Designing a nanobody against a Bordetella monooxygenase

A loop phenylalanine, the only aromatic residue at the site, sits between a helical face and a strand of the target, an antibiotic biosynthesis monooxygenase from Bordetella. The structures here are computed, and every verdict on binding is a prediction drawn from a modelled interface, not a measurement.

Target: MALHVIASFAARPESFKQVRELLISLIEPIRQDPGCIQCDLVTSADRPLELLFVEQWRGAPELERHLADPGIASVVQQAAPMLARPFSLERFTPVG

Starting nanobody: QVQLVESGGGLVQPGGSLRLSCAASGFTFSTYNMNWYRQVPGQGLEWVTSIQSGGFKFYADSVKGRFTVSRDNPKSTVSLQMNSLKPEDTGVYYCMAEDFFNSGDKHWGQGTQVTVSS

This is the structural model for those sequences.
Amino acid sequence: MALHVIASFAARPESFKQVRELLISLIEPIRQDPGCIQCDLVTSADRPLELLFVEQWRGAPELERHLADPGIASVVQQAAPMLARPFSLERFTPVG
Amino acid sequence: QVQLVESGGGLVQPGGSLRLSCAASGFTFSTYNMNWYRQVPGQGLEWVTSIQSGGFKFYADSVKGRFTVSRDNPKSTVSLQMNSLKPEDTGVYYCMAEDFFNSGDKHWGQGTQVTVSS
């Protein structure tokens, strides 16, 4: 069963461009993962400094394998001093 | 098996200080991000502060400059030093642990009451 993921990076104003650039560099590597169905990086109209990955994964094993890559934790750690709030990642199962 | 136990709450006058502690067991503490939330009377649960596994700290605007979060990985504890307390800081303070990269499970403590009143 497919999993939906929302990962949120709420950038500080002075760091928004650096956060955006860092996250853009991840889009294509994530999309090339065989477990990835969808990966989009979006901004919020209501919270313009918030950058979200909106993702779909083929299943939990594929997502967990992807998240186990130390490069993911490294990006989150690199982003932390540029964020206004801590990174968050939530997993969803579709209901409709 | 997993357990978070908060302590250090109490009654304090405005302008006073308290130090909260959260003792963790049943999981690998050093890989978890640790969080403090509070339940303010008449309001929902409010995020207060976080300290990531790598040590980086985040604070809600309402507590910046007054609260300091810290962690002691060998002792599996996280602490919250609260200075310059105000009546609006009154609430039940909860410790929460999560590791986004493992299961995404959130572990909550039972809470400790903080009351700031004359």
């Amino acid at each position: 069963m497919a999993l939906h993921v929302i990962a949120s990076f709420a950038a500080r104003p002075e760091s928004f461009k650096q956060v955006r650039e860092l996250l853009i560099s991840l889009i294509e590597p994530i999309r090339q993962d065989p477990g990835c169905i969808q990966c989009d990086l979006v901004t919020s109209a209501d919270r313009p400094l918030e950058l979200l990955f909106v993702e779909q994964w083929r299943g939990a094993p594929e997502l967990e394998r992807h998240l186990a890559d130390p490069g993911i934790a490294s990006v989150v750690q690199q982003a932390a001093p540029m964020l206004a709030r801590p990174f968050s990642l939530e997993r969803f199962t579709p209901v409709g | 098996q997993v357990q978070l136990v908060e302590s250090g709450g109490g009654l304090v006058q405005p302008g006073g200080s308290l130090r909260l502690s959260c003792a963790a067991s049943g999981f690998t503490f050093s890989t978890y991000n640790m969080n403090w939330y509070r339940q303010v009377p008449g309001q929902g649960l409010e995020w207060v502060t976080s300290i990531q596994s790598g040590g980086f700290k985040f604070y809600a605007d309402s507590v910046k400059g007054r609260f300091t979060v810290s962690r002691d990985n060998p002792k599996s504890t996280v602490s919250l030093q609260m200075n310059s307390l105000k009546p609006e800081d009154t609430g039940v303070y909860y410790c929460m642990a999560e590791d986004f990269f493992n299961s995404g499970d959130k572990h909550w403590g039972q809470g400790t009451q903080v009351t700031v009143s004359s």

Numbering runs sequentially along each chain, not by an antibody scheme. The target's phenylalanine, F87, ends the loop L83–F87. Strand residues S88–R91 follow it, and helices supply L67, I72, A73, V76, Q77, A80 and P81. Each round makes replacements in the current lead, the best binder so far.

Round 1. F100D/F101L alters CDR3, where F100 packs on target F87, S88 and L89 and has a backbone hydrogen bond to R91, while F101 rests against target L67, I72, A73, V76 and F87. Is this a gain or a loss for binding? Prediction: seemingly a loss. No reliable pose emerges. Burying a charge and shrinking a ring may both suit this greasy surface poorly.

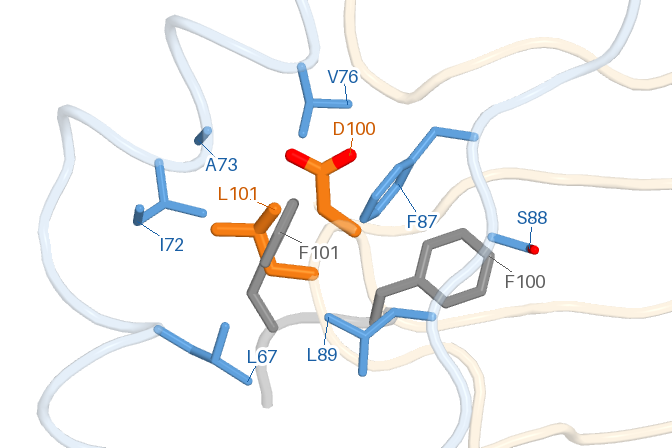
F100D/F101L overlaid near target L67, I72, F87 and L89, with old side chains gray, new ones orange and target residues blue. Dashes in these pictures mark polar contacts in a single prediction; only those that persist from model to model count as bonds in the text.

Round 2. T31S/S103P/G104E changes a CDR1 residue with no steady contact and two CDR3 residues that graze target R91. Does it reduce the binder's hold? Prediction: yes, greatly. The model cannot place the binder with confidence. Adding proline and removing glycine both restrict a backbone, which may distort CDR3.

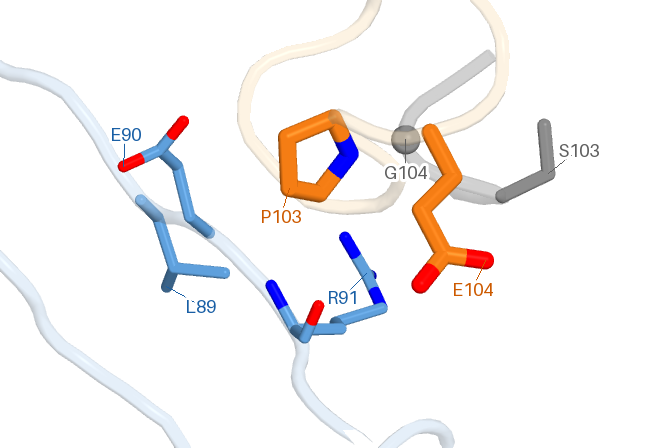
S103P/G104E overlaid beside target L89, E90 and R91.

Round 3. Q52D replaces a CDR2 glutamine that brushes target A80, P86 and F87. What is the effect on affinity? Prediction: affinity increases. The shorter aspartate only skims target A80, so the contacts do not explain the gain. Q52D is carried forward.

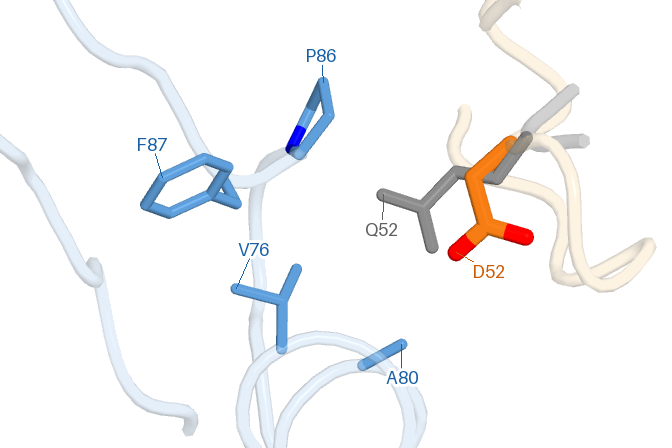
Q52D near target V76, A80, P86 and F87.

Round 4. S50R/F101Y changes the CDR2 serine lying on target P86 and the CDR3 ring among target L67, I72, A73, V76 and F87. How does it look for binding? Prediction: very poor. The pose becomes uncertain. Arginine may be too large for the space by the proline, or the tyrosine hydroxyl may lack a partner among nonpolar neighbors.

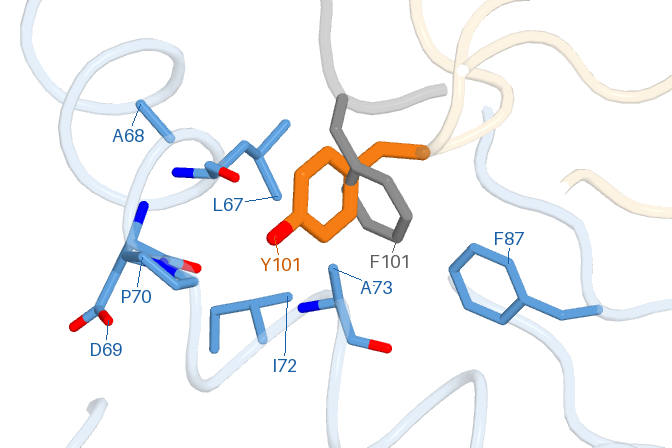
F101Y overlaid near target L67, I72, A73 and F87.

Round 5. S103A removes the hydroxyl from a serine that lightly touches target E64 and R91. How does the variant compare with the current lead in affinity? Prediction: a close match. The pose shifts, and A103 forms a backbone-to-backbone hydrogen bond with target L89. Binder F100 trades target S88 and L89 for V76, F101 gains a backbone bond to target R91, F58 gains target A84, and W47 loses target P86. These changes appear to cancel, and the lead keeps its serine.

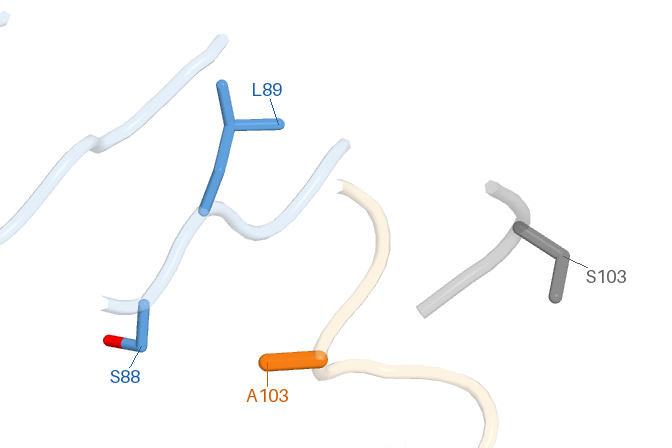
S103A beside target S88 and L89, with the old binder laid onto the new pose.

Round 6. S103P replaces the same serine, at the fringe of target E64 and R91. Does it improve recognition? Prediction: no, recognition worsens sharply. No dependable pose is found. Since alanine is tolerated, the likely problem is proline's rigid backbone and missing amide hydrogen beside the target strand. This replacement could by itself account for round 2.

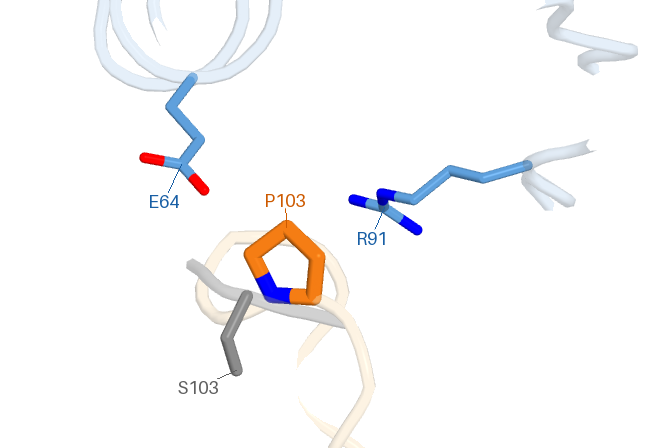
S103P near target E64 and R91.

Round 7. F58V/F101Y alters the CDR2 ring spanning target A80, L83, R85 and P86, along with the CDR3 ring against the target's helical face and F87. Gain or loss for binding? Prediction: seemingly a heavy loss. The binder has no settled placement. Valine probably covers too little of the target loop, though F101Y, shared with round 4, may also contribute.

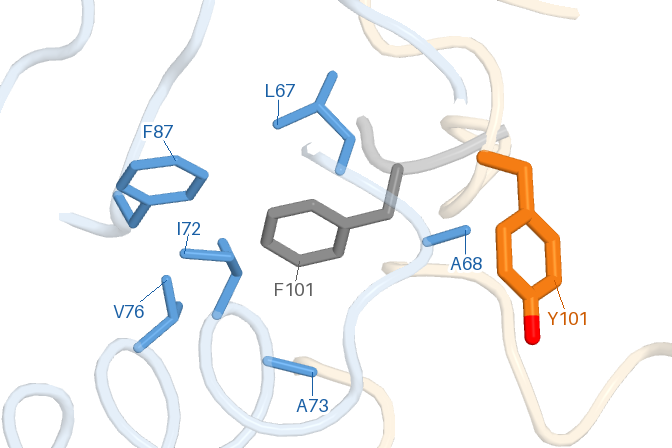
F101Y overlaid among target L67, I72, V76 and F87.

Round 8. F100Y/S103I/G104I enlarges the ring on target F87, S88 and L89 and two small residues grazing target R91. Is the hold reduced? Prediction: yes, severely. The model offers no trustworthy pose. Adjacent branched side chains may stiffen or crowd CDR3, but their effect cannot be separated from the tyrosine's.

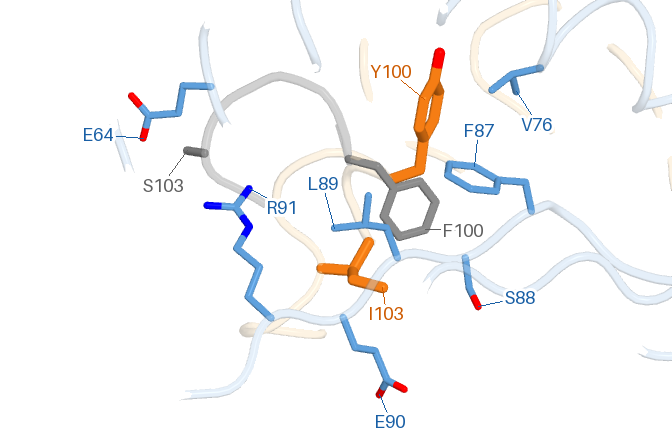
F100Y/S103I near target V76, F87, L89 and R91.

Round 9. F56K replaces the CDR2 ring resting on target A80 and P81. What happens to affinity? Prediction: it decreases steeply. This replacement alone leaves the pose unresolved. Alanine and proline offer a nonpolar surface that presumably suits a flat ring far better than a flexible, charged chain.

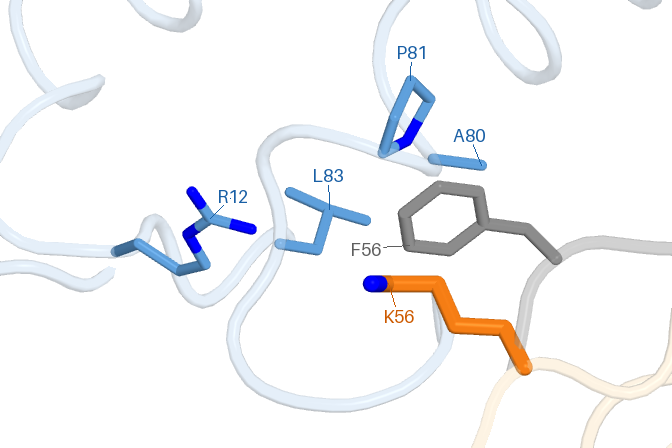
F56K near target A80, P81 and L83.

Round 10. F56L/F100L puts leucine in place of the rings on target A80 and P81 and on target F87, S88 and L89. How does binding look? Prediction: poor; it deteriorates. L56 retains its partners, while L100 keeps only target F87 and the backbone bond to R91. Binder W47, F58 and F101 lose target P86, A80 and A73, respectively. Smaller hydrophobic groups seem to preserve the pose but fill it less well.

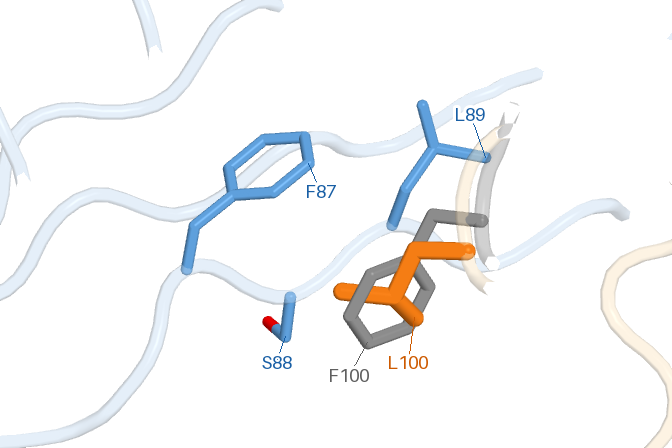
F100L beside target F87, S88 and L89.

Round 11. F100M/N102D/S103W changes the ring on target F87, S88 and L89, an asparagine without steady contact, and the serine near target E64 and R91. How does affinity compare with the current lead's? Prediction: it falls short. M100 packs on target V76 and F87, D102 on R91, and W103 on S88 and E90, with both M100 and W103 bonding to the L89 backbone. Despite other small gains, binder F101 loses target A73 and V76, and W47 loses target P86. The strand contacts may come at the expense of helix packing.

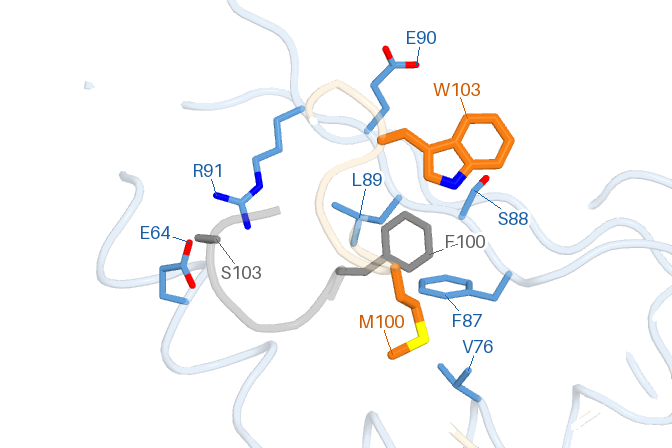
F100M/S103W near target V76, F87, S88, L89 and E90.

Round 12. S50W/F100I replaces the serine on target P86 and the ring on target F87, S88 and L89. Does recognition improve? Prediction: no, it is much worse. No convincing pose remains. Tryptophan, like arginine in round 4, may overfill position 50, although both come with a second replacement.

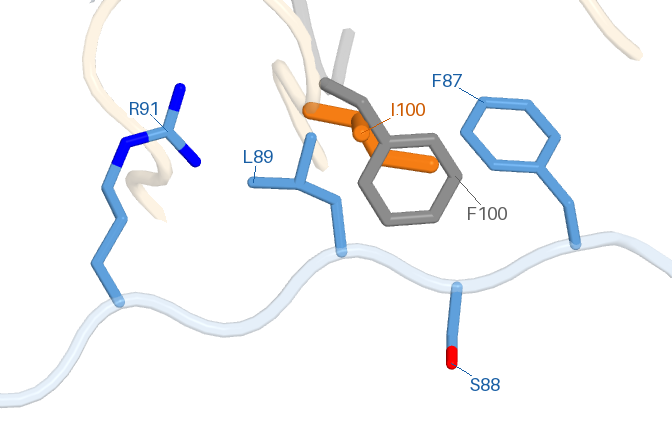
F100I beside target F87, S88, L89 and R91.

Round 13. D52K/F100Y/G104H changes the aspartate skimming target A80, the ring on target F87, S88 and L89, and the glycine grazing target R91. Gain or loss for binding? Prediction: seemingly a large loss. The binder adopts a different pose, with K52 forming a salt bridge to target D69, Y100 packing on target D33, P34 and R65, and H104 making no steady contact. These new partners apparently cannot make up for the original fit.

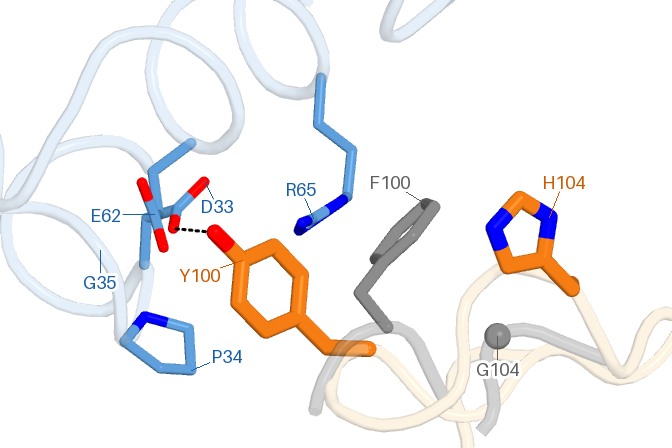
F100Y/G104H near target D33, P34 and R65, with the old binder laid onto the new pose.

Round 14. F58M replaces the ring across target A80, L83, R85 and P86. Does it loosen the hold? Prediction: yes, by a wide margin. The model loses confidence in the placement. Methionine is also hydrophobic, so this loop probably needs the breadth and rigidity of a ring.

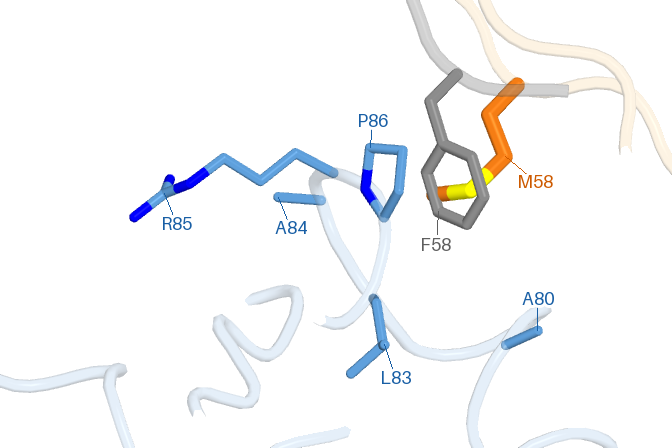
F58M against target A80, L83, R85 and P86.

Round 15. F56K/F58T replaces both CDR2 rings, which together cover target A80, P81, L83, R85 and P86. What is the effect on affinity? Prediction: a large decrease. Again there is no credible pose. F56K has this effect alone, so little can be learned about the threonine.

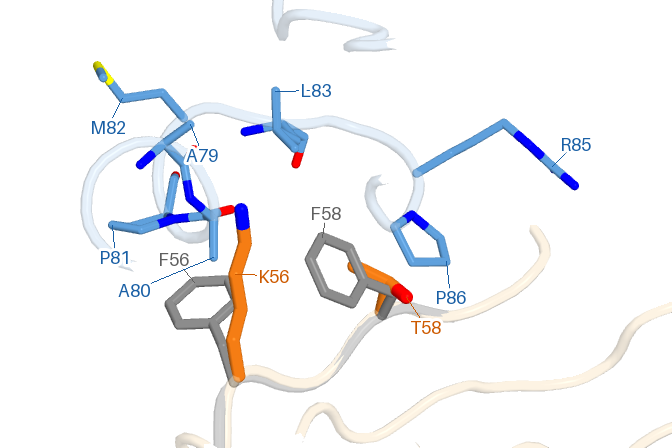
F56K/F58T overlaid near target A80, P81, L83 and P86.

Round 16. G54L/F58Y/S103A changes a CDR2 glycine without steady contact, the ring on target A80, L83, R85 and P86, and the serine near target E64 and R91. How does it look for binding? Prediction: promising; binding improves. L54 packs on target Q77. Y58 covers target L83 through P86 and hydrogen bonds to the A80 backbone. A103 bonds to the target L89 backbone and packs on E90, while F100 and F101 shift as in round 5. Because S103A alone is neutral, the gain plausibly involves the leucine, the tyrosine or both. All three are carried forward.

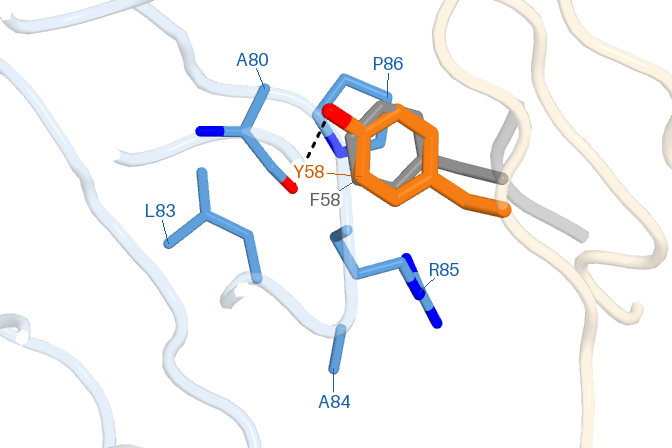
F58Y against target A80, L83, A84, R85 and P86.

Round 17. F100L replaces a ring that now packs on target V76 and F87. How does the variant's affinity compare with the current lead's? Prediction: nearly the same. L100 keeps only target F87, so a ring seems dispensable here in this pose. That casts suspicion on F56L in round 10, though the lead has since changed. F100 stays.

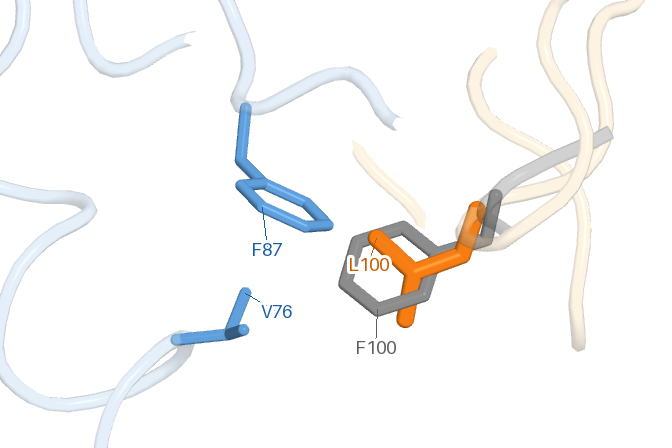
F100L beside target V76 and F87.

Round 18. K57L replaces a CDR2 lysine that has no steady target contact. Does recognition improve? Prediction: yes, it does. Leucine makes no steady contact either, so any explanation is indirect, perhaps better support for neighboring binder F56 and Y58. K57L joins the lead.

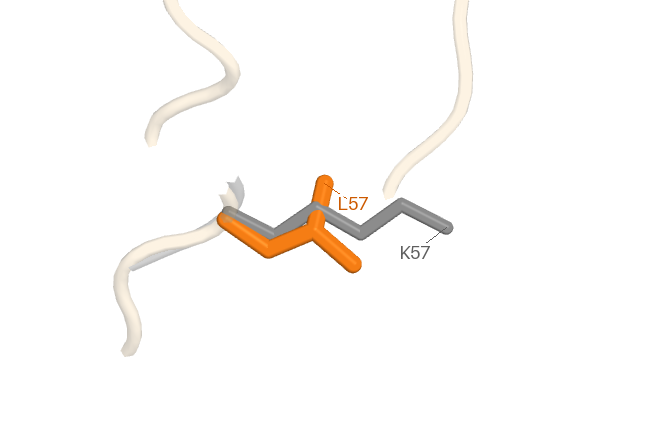
K57L, with no target residue close enough to be drawn.

Round 19. S53A/D99G changes one residue in CDR2 and one in CDR3, neither in steady contact with the target. Gain or loss for binding? Prediction: seemingly a gain. The new residues also stay clear, but binder L54 picks up target V76 and F101 packs on target I72. The loops may settle more closely, though neither replacement can be credited alone. Both are kept.

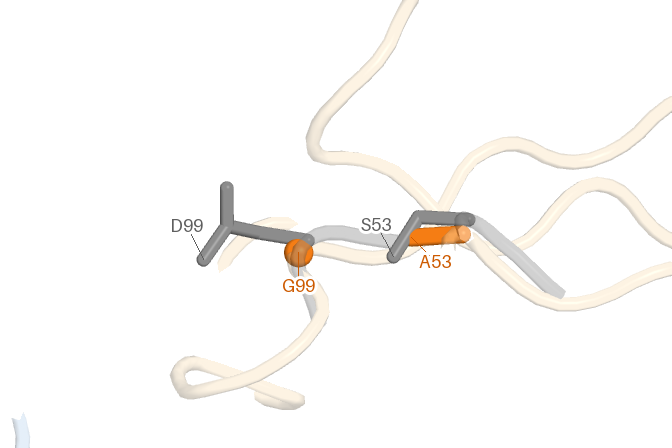
S53A/D99G, with no target residue close enough to be drawn.

The best design overall carries Q52D/S53A/G54L/K57L/F58Y/D99G/S103A. It has a confidently modelled interface and is predicted to bind far better than the starting nanobody.

Final nanobody: QVQLVESGGGLVQPGGSLRLSCAASGFTFSTYNMNWYRQVPGQGLEWVTSIDALGFLYYADSVKGRFTVSRDNPKSTVSLQMNSLKPEDTGVYYCMAEGFFNAGDKHWGQGTQVTVSS

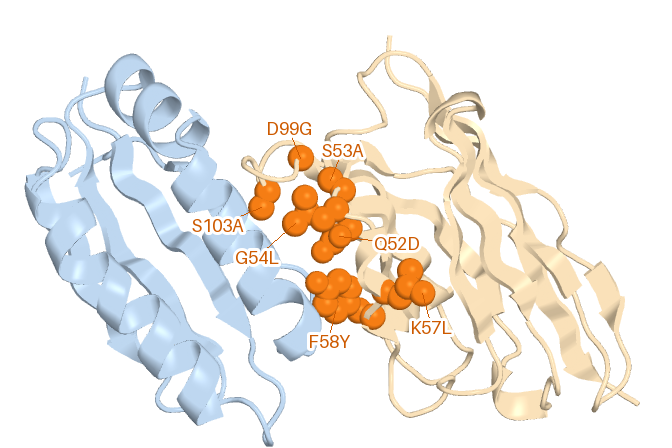
The final complex, with the target pale blue, the binder pale orange and side chains that differ from the start as orange spheres.

The predictions favor broad nonpolar cover of this target, edged by hydrogen bonds to its backbone. In CDR2, they favor phenylalanine at 56 over target Q77, A80 and P81, and a ring at 58 across target L83, R85 and P86. The best design uses tyrosine there, bonding to the A80 backbone, with L54 on target V76 and Q77. Small S50 lies on target P86, while framework Y37 and W47 meet target R85.

In CDR3, the favored arrangement sets F101 against target L67, I72 and F87, although that position is never varied alone. Position 100 accepts phenylalanine or, in the later pose, leucine on target F87. N102 packs on target R91, and alanine at 103 allows backbone pairing with target L89. Positions with little or no contact, such as 52 and 57, also affect predicted binding.

The clearest things to avoid are lysine at 56, methionine in place of the ring at 58, and proline at 103. Bulk at 50 or 104, aspartate or tyrosine at 100, and leucine or tyrosine at 101 are also disfavored, but only on the evidence of combined replacements.